The binder covers a surface of a Peptoniphilaceae sulfurtransferase that is built mostly from loops, where tryptophans and tyrosines lie among charged and polar side chains.

Target sequence: MKRYFKKLLILFLALGVLASCSKKQEEKTSEKQTEQKKENTTTKQVNKQTVFVDADYVKDVIDGKNADSKKFVIAEVSWGETKDSPDYLQNHIKGAIHINTDTVEKEPVWNFRNPEELKKGLLNYGIDKDTVVILYGQNTGCARVATAYLYAGVENVKILNGGLKSWTDKNYPVEKEETKPTPITDFKTKIPAHPEYITSIETVKEKLGKDDNFQLISIRSENEWLGKESGYTYIPRAGEPKGALWGKAGHDKQSMDAYTDKDGKYKDFSEIKKMWEEQGISTKKQLAFYCGTGWRGSVAFLIAHENGLNASLYDGGWNEWQMNDELPVQIGDPKSKDVEYKKVGDLPKDKASKDPSCKD

Starting design, a 75-residue minibinder: LAISEEKLKKAFEKEVKFYGVEGDVPAMFKKYFSLYESHPLSELLVGLPQDSEEFKEIRNRIFMSFVPRHEMSQQ

Computed backbone of the complex, before any changes:
Amino acid sequence: MKRYFKKLLILFLALGVLASCSKKQEEKTSEKQTEQKKENTTTKQVNKQTVFVDADYVKDVIDGKNADSKKFVIAEVSWGETKDSPDYLQNHIKGAIHINTDTVEKEPVWNFRNPEELKKGLLNYGIDKDTVVILYGQNTGCARVATAYLYAGVENVKILNGGLKSWTDKNYPVEKEETKPTPITDFKTKIPAHPEYITSIETVKEKLGKDDNFQLISIRSENEWLGKESGYTYIPRAGEPKGALWGKAGHDKQSMDAYTDKDGKYKDFSEIKKMWEEQGISTKKQLAFYCGTGWRGSVAFLIAHENGLNASLYDGGWNEWQMNDELPVQIGDPKSKDVEYKKVGDLPKDKASKDPSCKD
Amino acid sequence: LAISEEKLKKAFEKEVKFYGVEGDVPAMFKKYFSLYESHPLSELLVGLPQDSEEFKEIRNRIFMSFVPRHEMSQQ
Repeated sequence: MKRYFKKLLILFLALGVLASCSKKQEEKTSEKQTEQKKENTTTKQVNKQTVFVDADYVKDVIDGKNADSKKFVIAEVSWGETKDSPDYLQNHIKGAIHINTDTVEKEPVWNFRNPEELKKGLLNYGIDKDTVVILYGQNTGCARVATAYLYAGVENVKILNGGLKSWTDKNYPVEKEETKPTPITDFKTKIPAHPEYITSIETVKEKLGKDDNFQLISIRSENEWLGKESGYTYIPRAGEPKGALWGKAGHDKQSMDAYTDKDGKYKDFSEIKKMWEEQGISTKKQLAFYCGTGWRGSVAFLIAHENGLNASLYDGGWNEWQMNDELPVQIGDPKSKDVEYKKVGDLPKDKASKDPSCKD
Repeated sequence: LAISEEKLKKAFEKEVKFYGVEGDVPAMFKKYFSLYESHPLSELLVGLPQDSEEFKEIRNRIFMSFVPRHEMSQQ
């Protein structure tokens, strides 16, 4: 009963971050001649707001064939130091550095690190506000890092849609030799430059159920949404903030099945928007996305952000919410007559989940 | 190290079993050992008797630091 992402990556790819850029293209200014249709051929130029990119864009950046080639970093994202990162060591996009997810978040709440800690990590990787950062990885960790970097003030953050598999499917170059970052000393803007990309638990407490233009969106599995399990082996309580809407996700704490096509790429935004509307989510409102600890929620935030929505990540997620005994909780489907409303302090502490990728 | 790698591995295996952490134990220990070696709390172990309650408590805190990282890195 599980659905792993192995296929998605199948092989050796991150779960991937997916969204097609519209290829429509490409604008139609072409009534002048038939040859103008031929000239509407490429999607290689992307704007700063676009996050999810294809392998052809990344290849052009690496090859010096894109305006973004002037100052860029390609990075594989996973937890651990380089020597402990088997996906990076096995093979990586030619010229990619390794970025450790520990540089953006820390225990016990697993929220983003404070601005000075984030800046130290960015500078150690040779990244300032003007660096085009292209991320990929096996799981939603690259979305987590991308969100931290946008919040800090990196203007151009990209994620390779479909991960390493989309690169190797094109037979594009990989290597095993480590590329080391070259540290720098000046980020060139204040940190965070975009505090509005993160919604705090205090803002959720202030607005949820009180501001009709604010929606809190759970990017969690059905079992997590219904309060059947927390989704995590280290989170003892299950449930949702009272008043949250369900944005769906996948079958576990890493999967995004509702957001991905069978090739491991993210669906077109029109399809995601339709799913959100069916769930009662309005793209005209202020949207705060969350999950357990902010990884899956970052994927949905980035999709909304690249499409110009008023979006943020509620970084603390269910993990931070369930640490506060007085906060209101819903258990079950709020559309059902069987839904229960409680306080966190009344929840059982035996709802931690087993890791579904291992044998019982 | 304040404890031999072999003794640390045995303690780790007991903690994995006690807390129900799933995964390939040899691979998990490799990443755990790297975290242990660089963890700020491991400095507090220097000079403590390995069988003391203080040593065991600090080692357990390092183990509980590993668990969320391991869970998010699965797949």

All structures and binding effects here are computed, not measured, and may be mistaken. Each variant is made from the current lead, initially the starting design, and compared with it. Edits are always to the binder.

Problem: What happens with E71M and Q74R, both in helix 4?

Solution: The variant scores far below the current lead. Binder E71 hydrogen-bonds to target T233 and rests against Y234 and K253, while binder Q74 only grazes the target. Methionine lacks the carboxylate for that bond, a plausible cost, though the edits cannot be separated. No reliable bound model emerges.

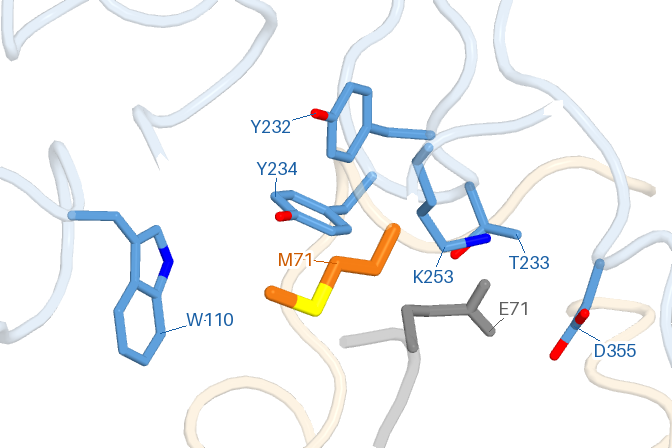
E71M near target T233, Y234 and K253, laid onto the earlier pose, with the old side chain gray, the new one orange and target residues blue. In every panel, a dashed line is a polar contact in that particular model; only those that persist from model to model count as bonds in the text.

Problem: How does helix 4 take R69Q with E71R?

Solution: This pair is predicted to bind far worse. Binder R69 forms salt bridges with target D102 and E107 and lies against W79 and W110. Glutamine removes its charge, while E71R reverses a charge beside target K253. Either could explain why the placement becomes uncertain.

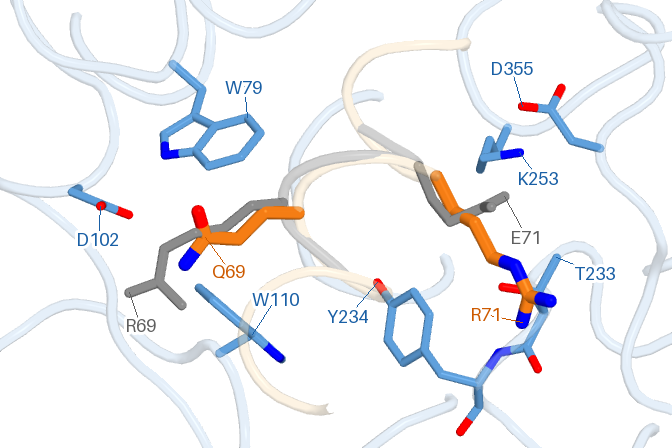
R69Q and E71R on the earlier pose, with target W79, D102, W110, T233 and K253.

Problem: What comes of K30D in helix 2 with P68V in helix 4?

Solution: The variant is far inferior by the score and has no dependable pose. Binder P68 nestles against target W110 and Y234, where branched valine may fit poorly. K30 only brushes target D84, but aspartate there could repel it.

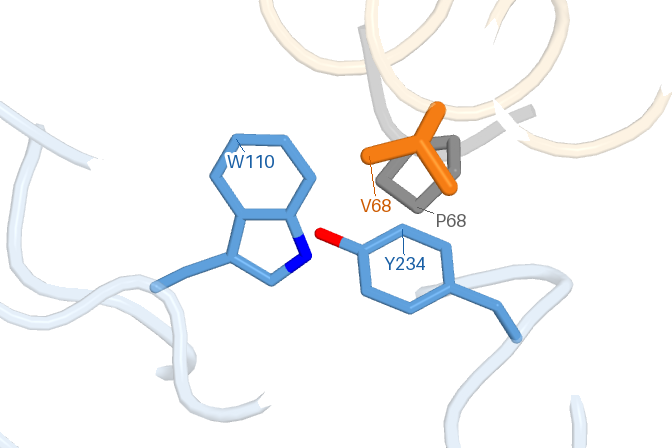
P68V on the earlier pose, beside target W110 and Y234.

Problem: How do P68I and S73M fare together in helix 4?

Solution: They underperform badly in silico. Binder P68 touches target W110 and Y234, and binder S73 touches target W79. Both replacements are larger, so crowding is a reasonable guess, but no trustworthy complex is available to check it.

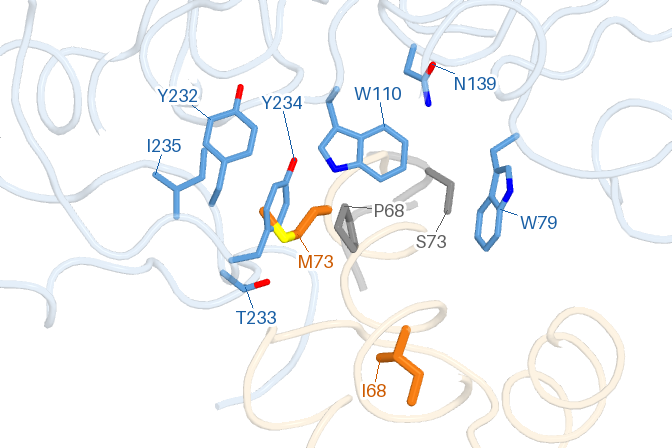
P68I and S73M on the earlier pose, with target W79, W110, N139 and Y234.

Problem: What follows from Y19K in helix 1 and V67S in helix 4?

Solution: The result scores far below the current lead, and its position on the target is unresolved. Binder Y19 only skims target K354, as V67 does target T233 and Y234. Such faint contacts do not explain the drop.

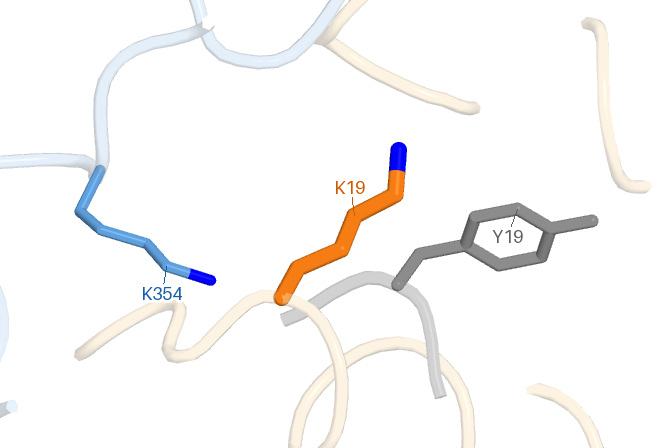
Y19K on the earlier pose, near target K354.

Problem: What is the effect of F66I with P68F in helix 4?

Solution: Binding is predicted to be far worse, with no clear docking. Binder F66 lies against target W79, and isoleucine gives up that ring-to-ring contact. Phenylalanine at 68 adds a ring where compact proline met target W110 and Y234, and it may lack room.

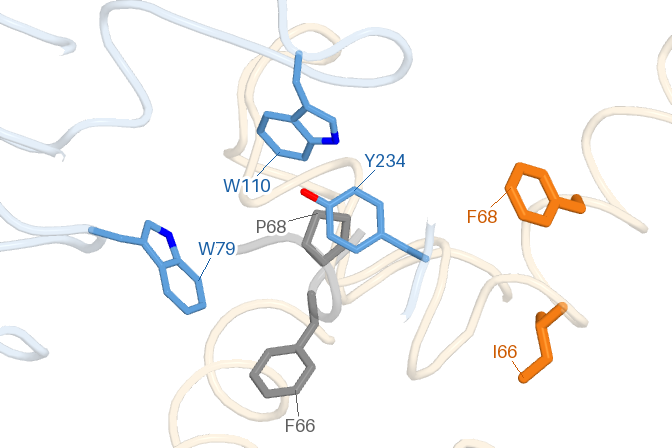
F66I and P68F on the earlier pose, with target W79, W110 and Y234.

Problem: What does R69M do alone?

Solution: It underperforms the current lead by a wide margin in silico, leaving no reliable pose. Methionine could still lie against target W79 and W110, but it cannot form salt bridges with D102 and E107. A long, greasy side chain is apparently not enough here.

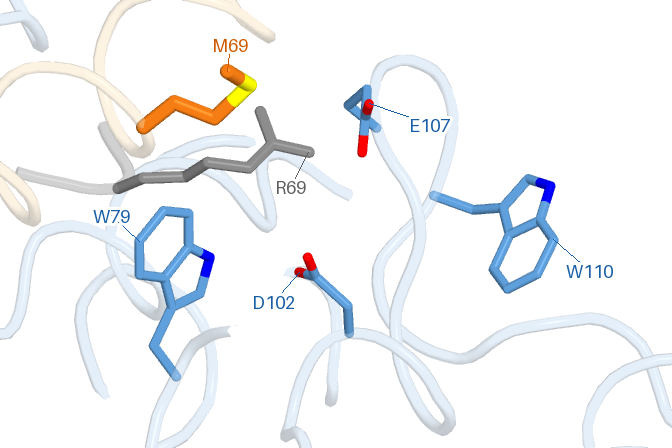
R69M with target W79, D102, E107 and W110.

Problem: How does K31T in helix 2 compare?

Solution: By the score it is far inferior, and the bound arrangement is uncertain. Binder K31 lies along target W79 and D84 and hydrogen-bonds to the backbone of both. Threonine is polar too, but probably too short to reach.

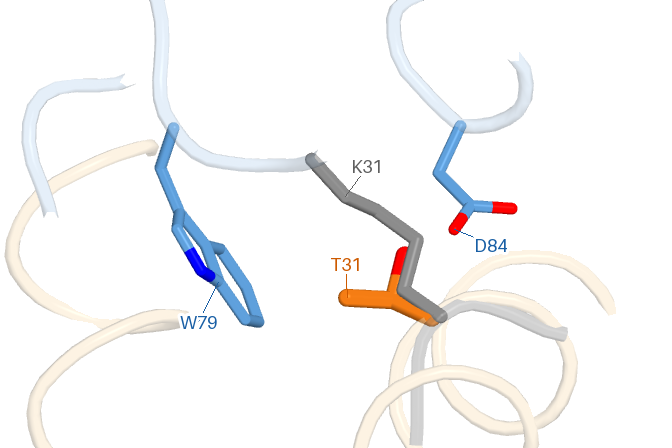
K31T on the earlier pose, beside target W79 and D84.

Problem: What about E22S, in a loop, together with R69Y?

Solution: The variant scores far below the current lead and yields no convincing complex. Binder E22 has no lasting target contact, so suspicion falls on 69. Tyrosine might stack with the target's tryptophans, but it offers no positive charge to D102 and E107.

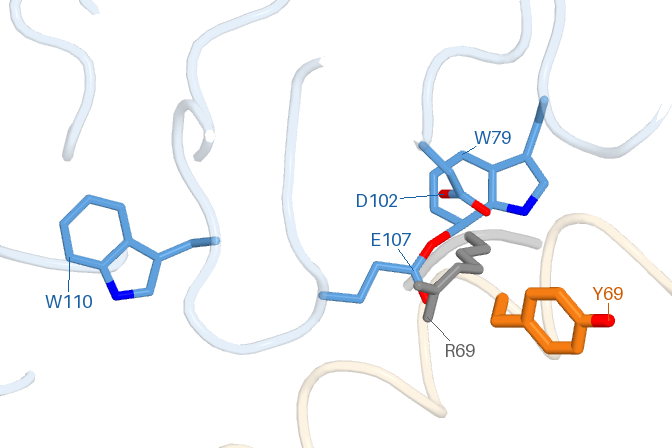
R69Y with target W79, D102, E107 and W110.

Problem: What happens when helix 4 takes R69K and E71K?

Solution: The variant is predicted to bind far worse, with no settled placement. Lysine at 69 keeps the charge but lacks arginine's flat guanidinium group, which suits both tryptophans and carboxylates. Lysine at 71 cannot accept a hydrogen bond from target T233 and may repel K253. Either edit could be responsible.

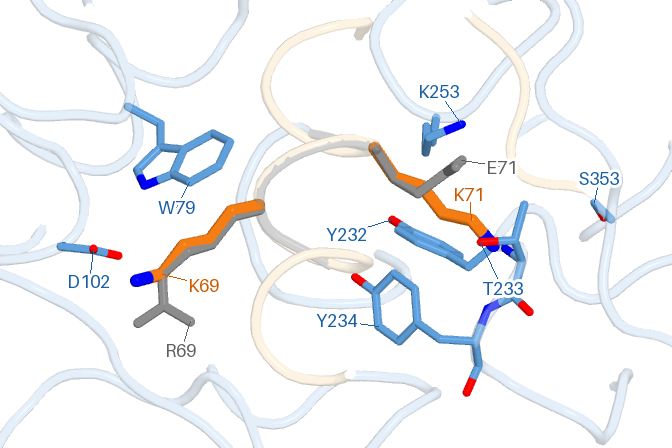
R69K and E71K on the earlier pose, with target W79, D102, T233 and K253.

Problem: How do S65E and P68A fare in helix 4?

Solution: The variant outperforms the current lead in silico and replaces it. Binder A68 keeps proline's contacts with target W110 and Y234, and alanine generally suits a helix better. E65 trades serine's hydrogen bond to target E107 for a close contact between like charges, so P68A looks the likelier benefit, though it is not isolated.

The pose also shifts. Binder Y19 and V67 settle against target T233 and binder E71 against Y232, while the backbone of binder M72 loses its hydrogen bond to target N139.

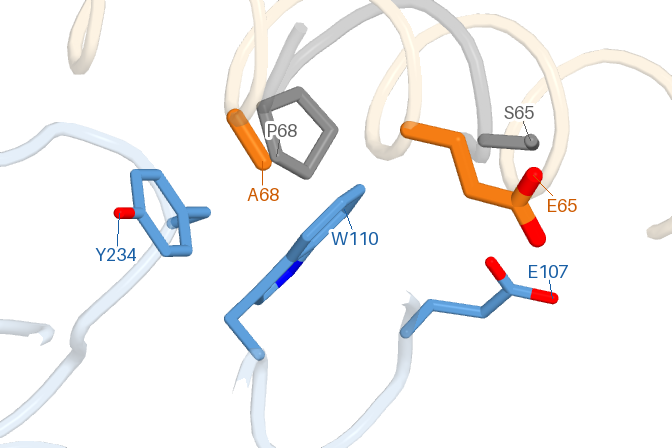
S65E and P68A with target E107, W110 and Y234.

Problem: What comes of K17E in helix 1 with M72K in helix 4?

Solution: This variant scores above the current lead, and both edits are carried forward. Binder M72 touches target E105, W110, T293 and W295. Lysine keeps both tryptophan contacts and adds a salt bridge to E105, a plausible source of the gain. Position 17 has no stable contact before or after, but an indirect contribution is possible. Elsewhere, binder E15 leaves target C358.

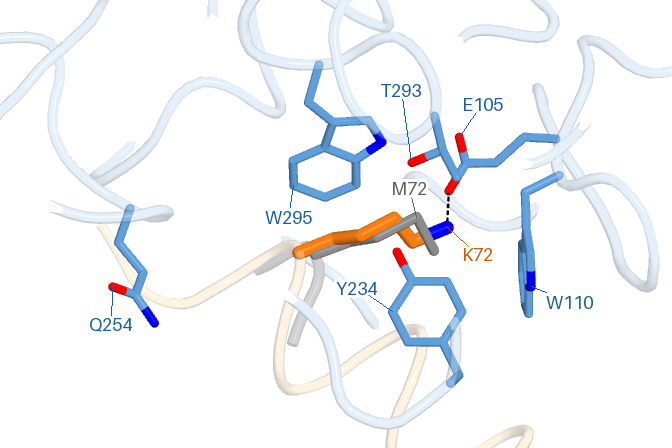
M72K with target E105, W110, T293 and W295.

Problem: How does the design respond to F18L in helix 1 and K31E in helix 2?

Solution: It is far inferior by the score, without a credible pose. Binder F18 leans on target K359, a contact leucine may weaken. Glutamate at 31 cannot donate lysine's hydrogen bond to the target W79 backbone, and it puts a negative charge beside D84.

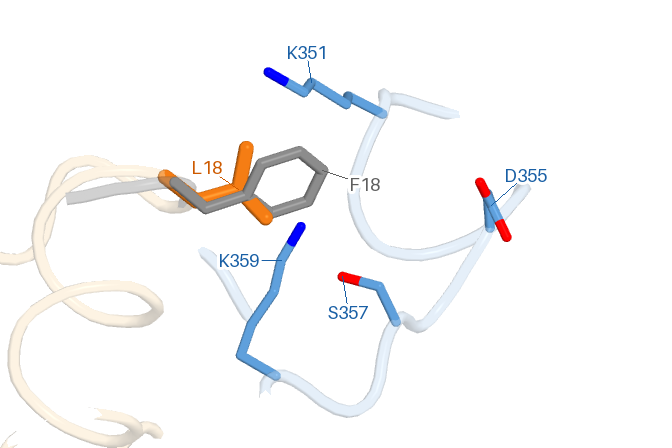
F18L on the earlier pose, near target K351 and K359.

Problem: What do K31L and E71L do together?

Solution: They underperform heavily in silico, and no firm placement remains. Binder K31 hydrogen-bonds to the target W79 backbone, and binder E71 to both the backbone and side chain of target T233. Leucine can pack, but its side chain makes none of these bonds, which probably matters.

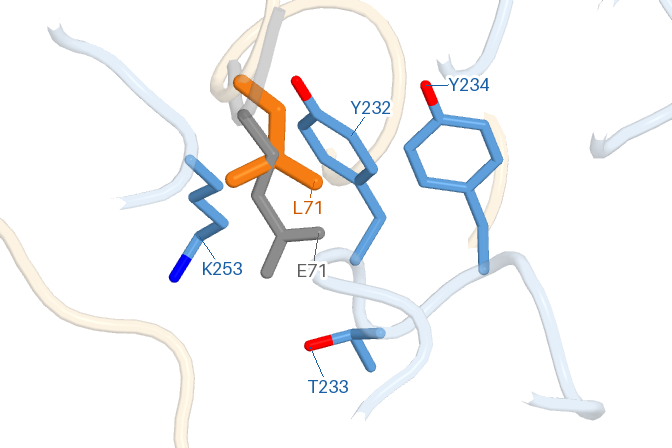
E71L on the earlier pose, with target Y232, T233, Y234 and K253.

Problem: What is the effect of E65S, a return to the starting residue?

Solution: The variant is predicted to bind better and becomes the current lead. Serine restores the hydrogen bond to target E107 and presumably relieves repulsion, which suggests that the earlier gain came despite S65E. Hydrogen bonds also appear from binder E22 to target Q254, from binder H39 to target E107, and between the backbones of binder Q75 and target T140.

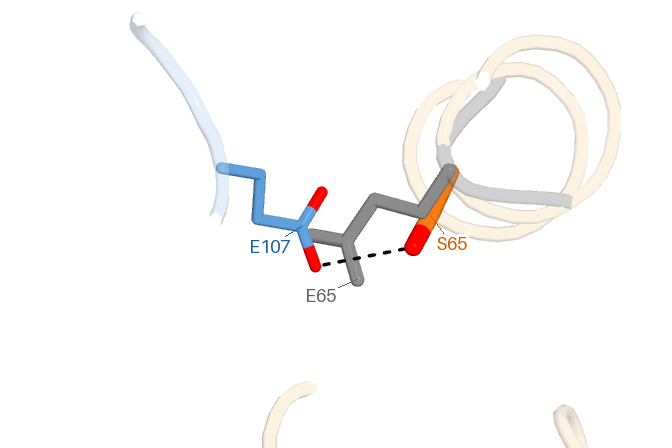
E65S beside target E107.

Problem: How does R59L in helix 4 fare?

Solution: It scores far below the current lead. Binder R59 forms a salt bridge with target D360, whereas leucine finds no lasting contact. Hydrogen bonds from binder F18, E22 and K31 to target K351, Q254 and D84, respectively, also vanish, so the bridge may steady the wider interface.

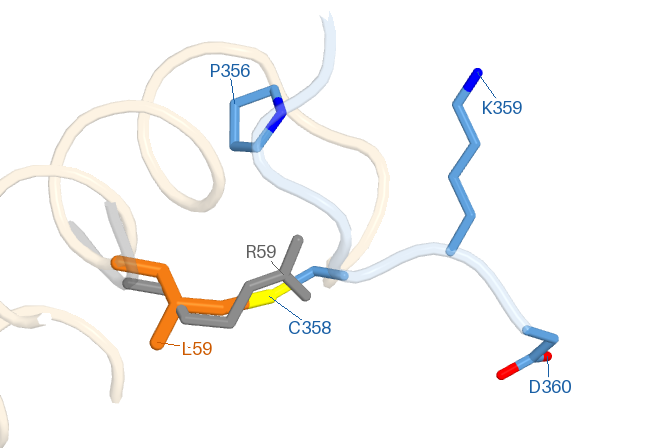
R59L with target P356, C358, K359 and D360.

Problem: What does F18L do by itself?

Solution: The variant is inferior by the score. The backbone of binder F18 hydrogen-bonds to target K351, whereas L18 merely grazes K354. Binder Y19 also leaves K351, and binder E22 and K31 lose their hydrogen bonds to target Q254 and D84. Leucine has the same backbone, so the ring probably helps by positioning this part of the binder.

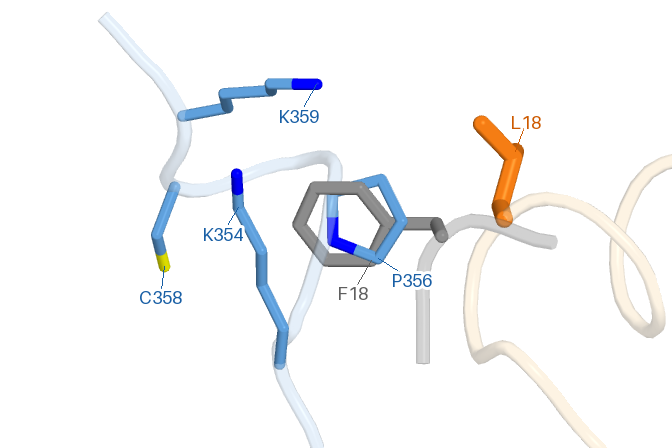
F18L with target K354, P356, C358 and K359.

The best design overall carries K17E, P68A and M72K. It scores far above the start, and its interface is predicted with confidence.

Final sequence: LAISEEKLKKAFEKEVEFYGVEGDVPAMFKKYFSLYESHPLSELLVGLPQDSEEFKEIRNRIFMSFVARHEKSQQ

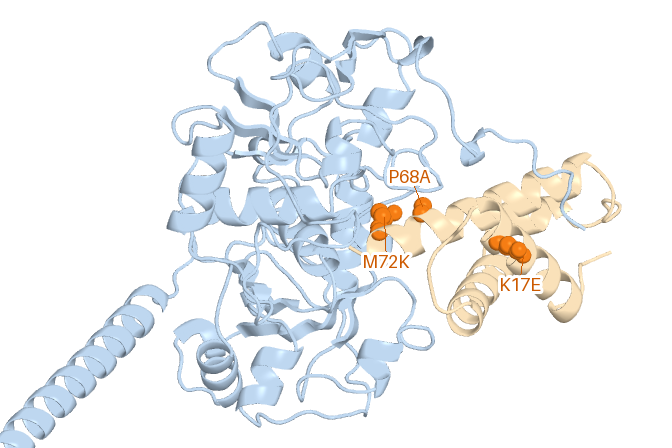
The final complex, target pale blue and binder pale orange, with side chains that differ from the start as orange spheres.

For this target, the predictions favor a helix 4 that pairs packing with matched charges. Binder position 69 wants arginine, against target W79, W110 and D102. Position 59 wants a positive charge for D360, and position 65 a small hydrogen-bonding residue for E107. Elsewhere, lysine at 31 reaches the target backbone at W79 and D84, and phenylalanine is preferred to leucine at 18.

With less certainty, since these edits came in pairs, they favor small alanine at 68 against target W110 and Y234, glutamate at 71 for T233, and lysine at 72 to reach past the tryptophans to E105. They disfavor bulky or branched residues at 68, an acid at 65, and shortening or neutralizing the side chains at 31, 59 and 69.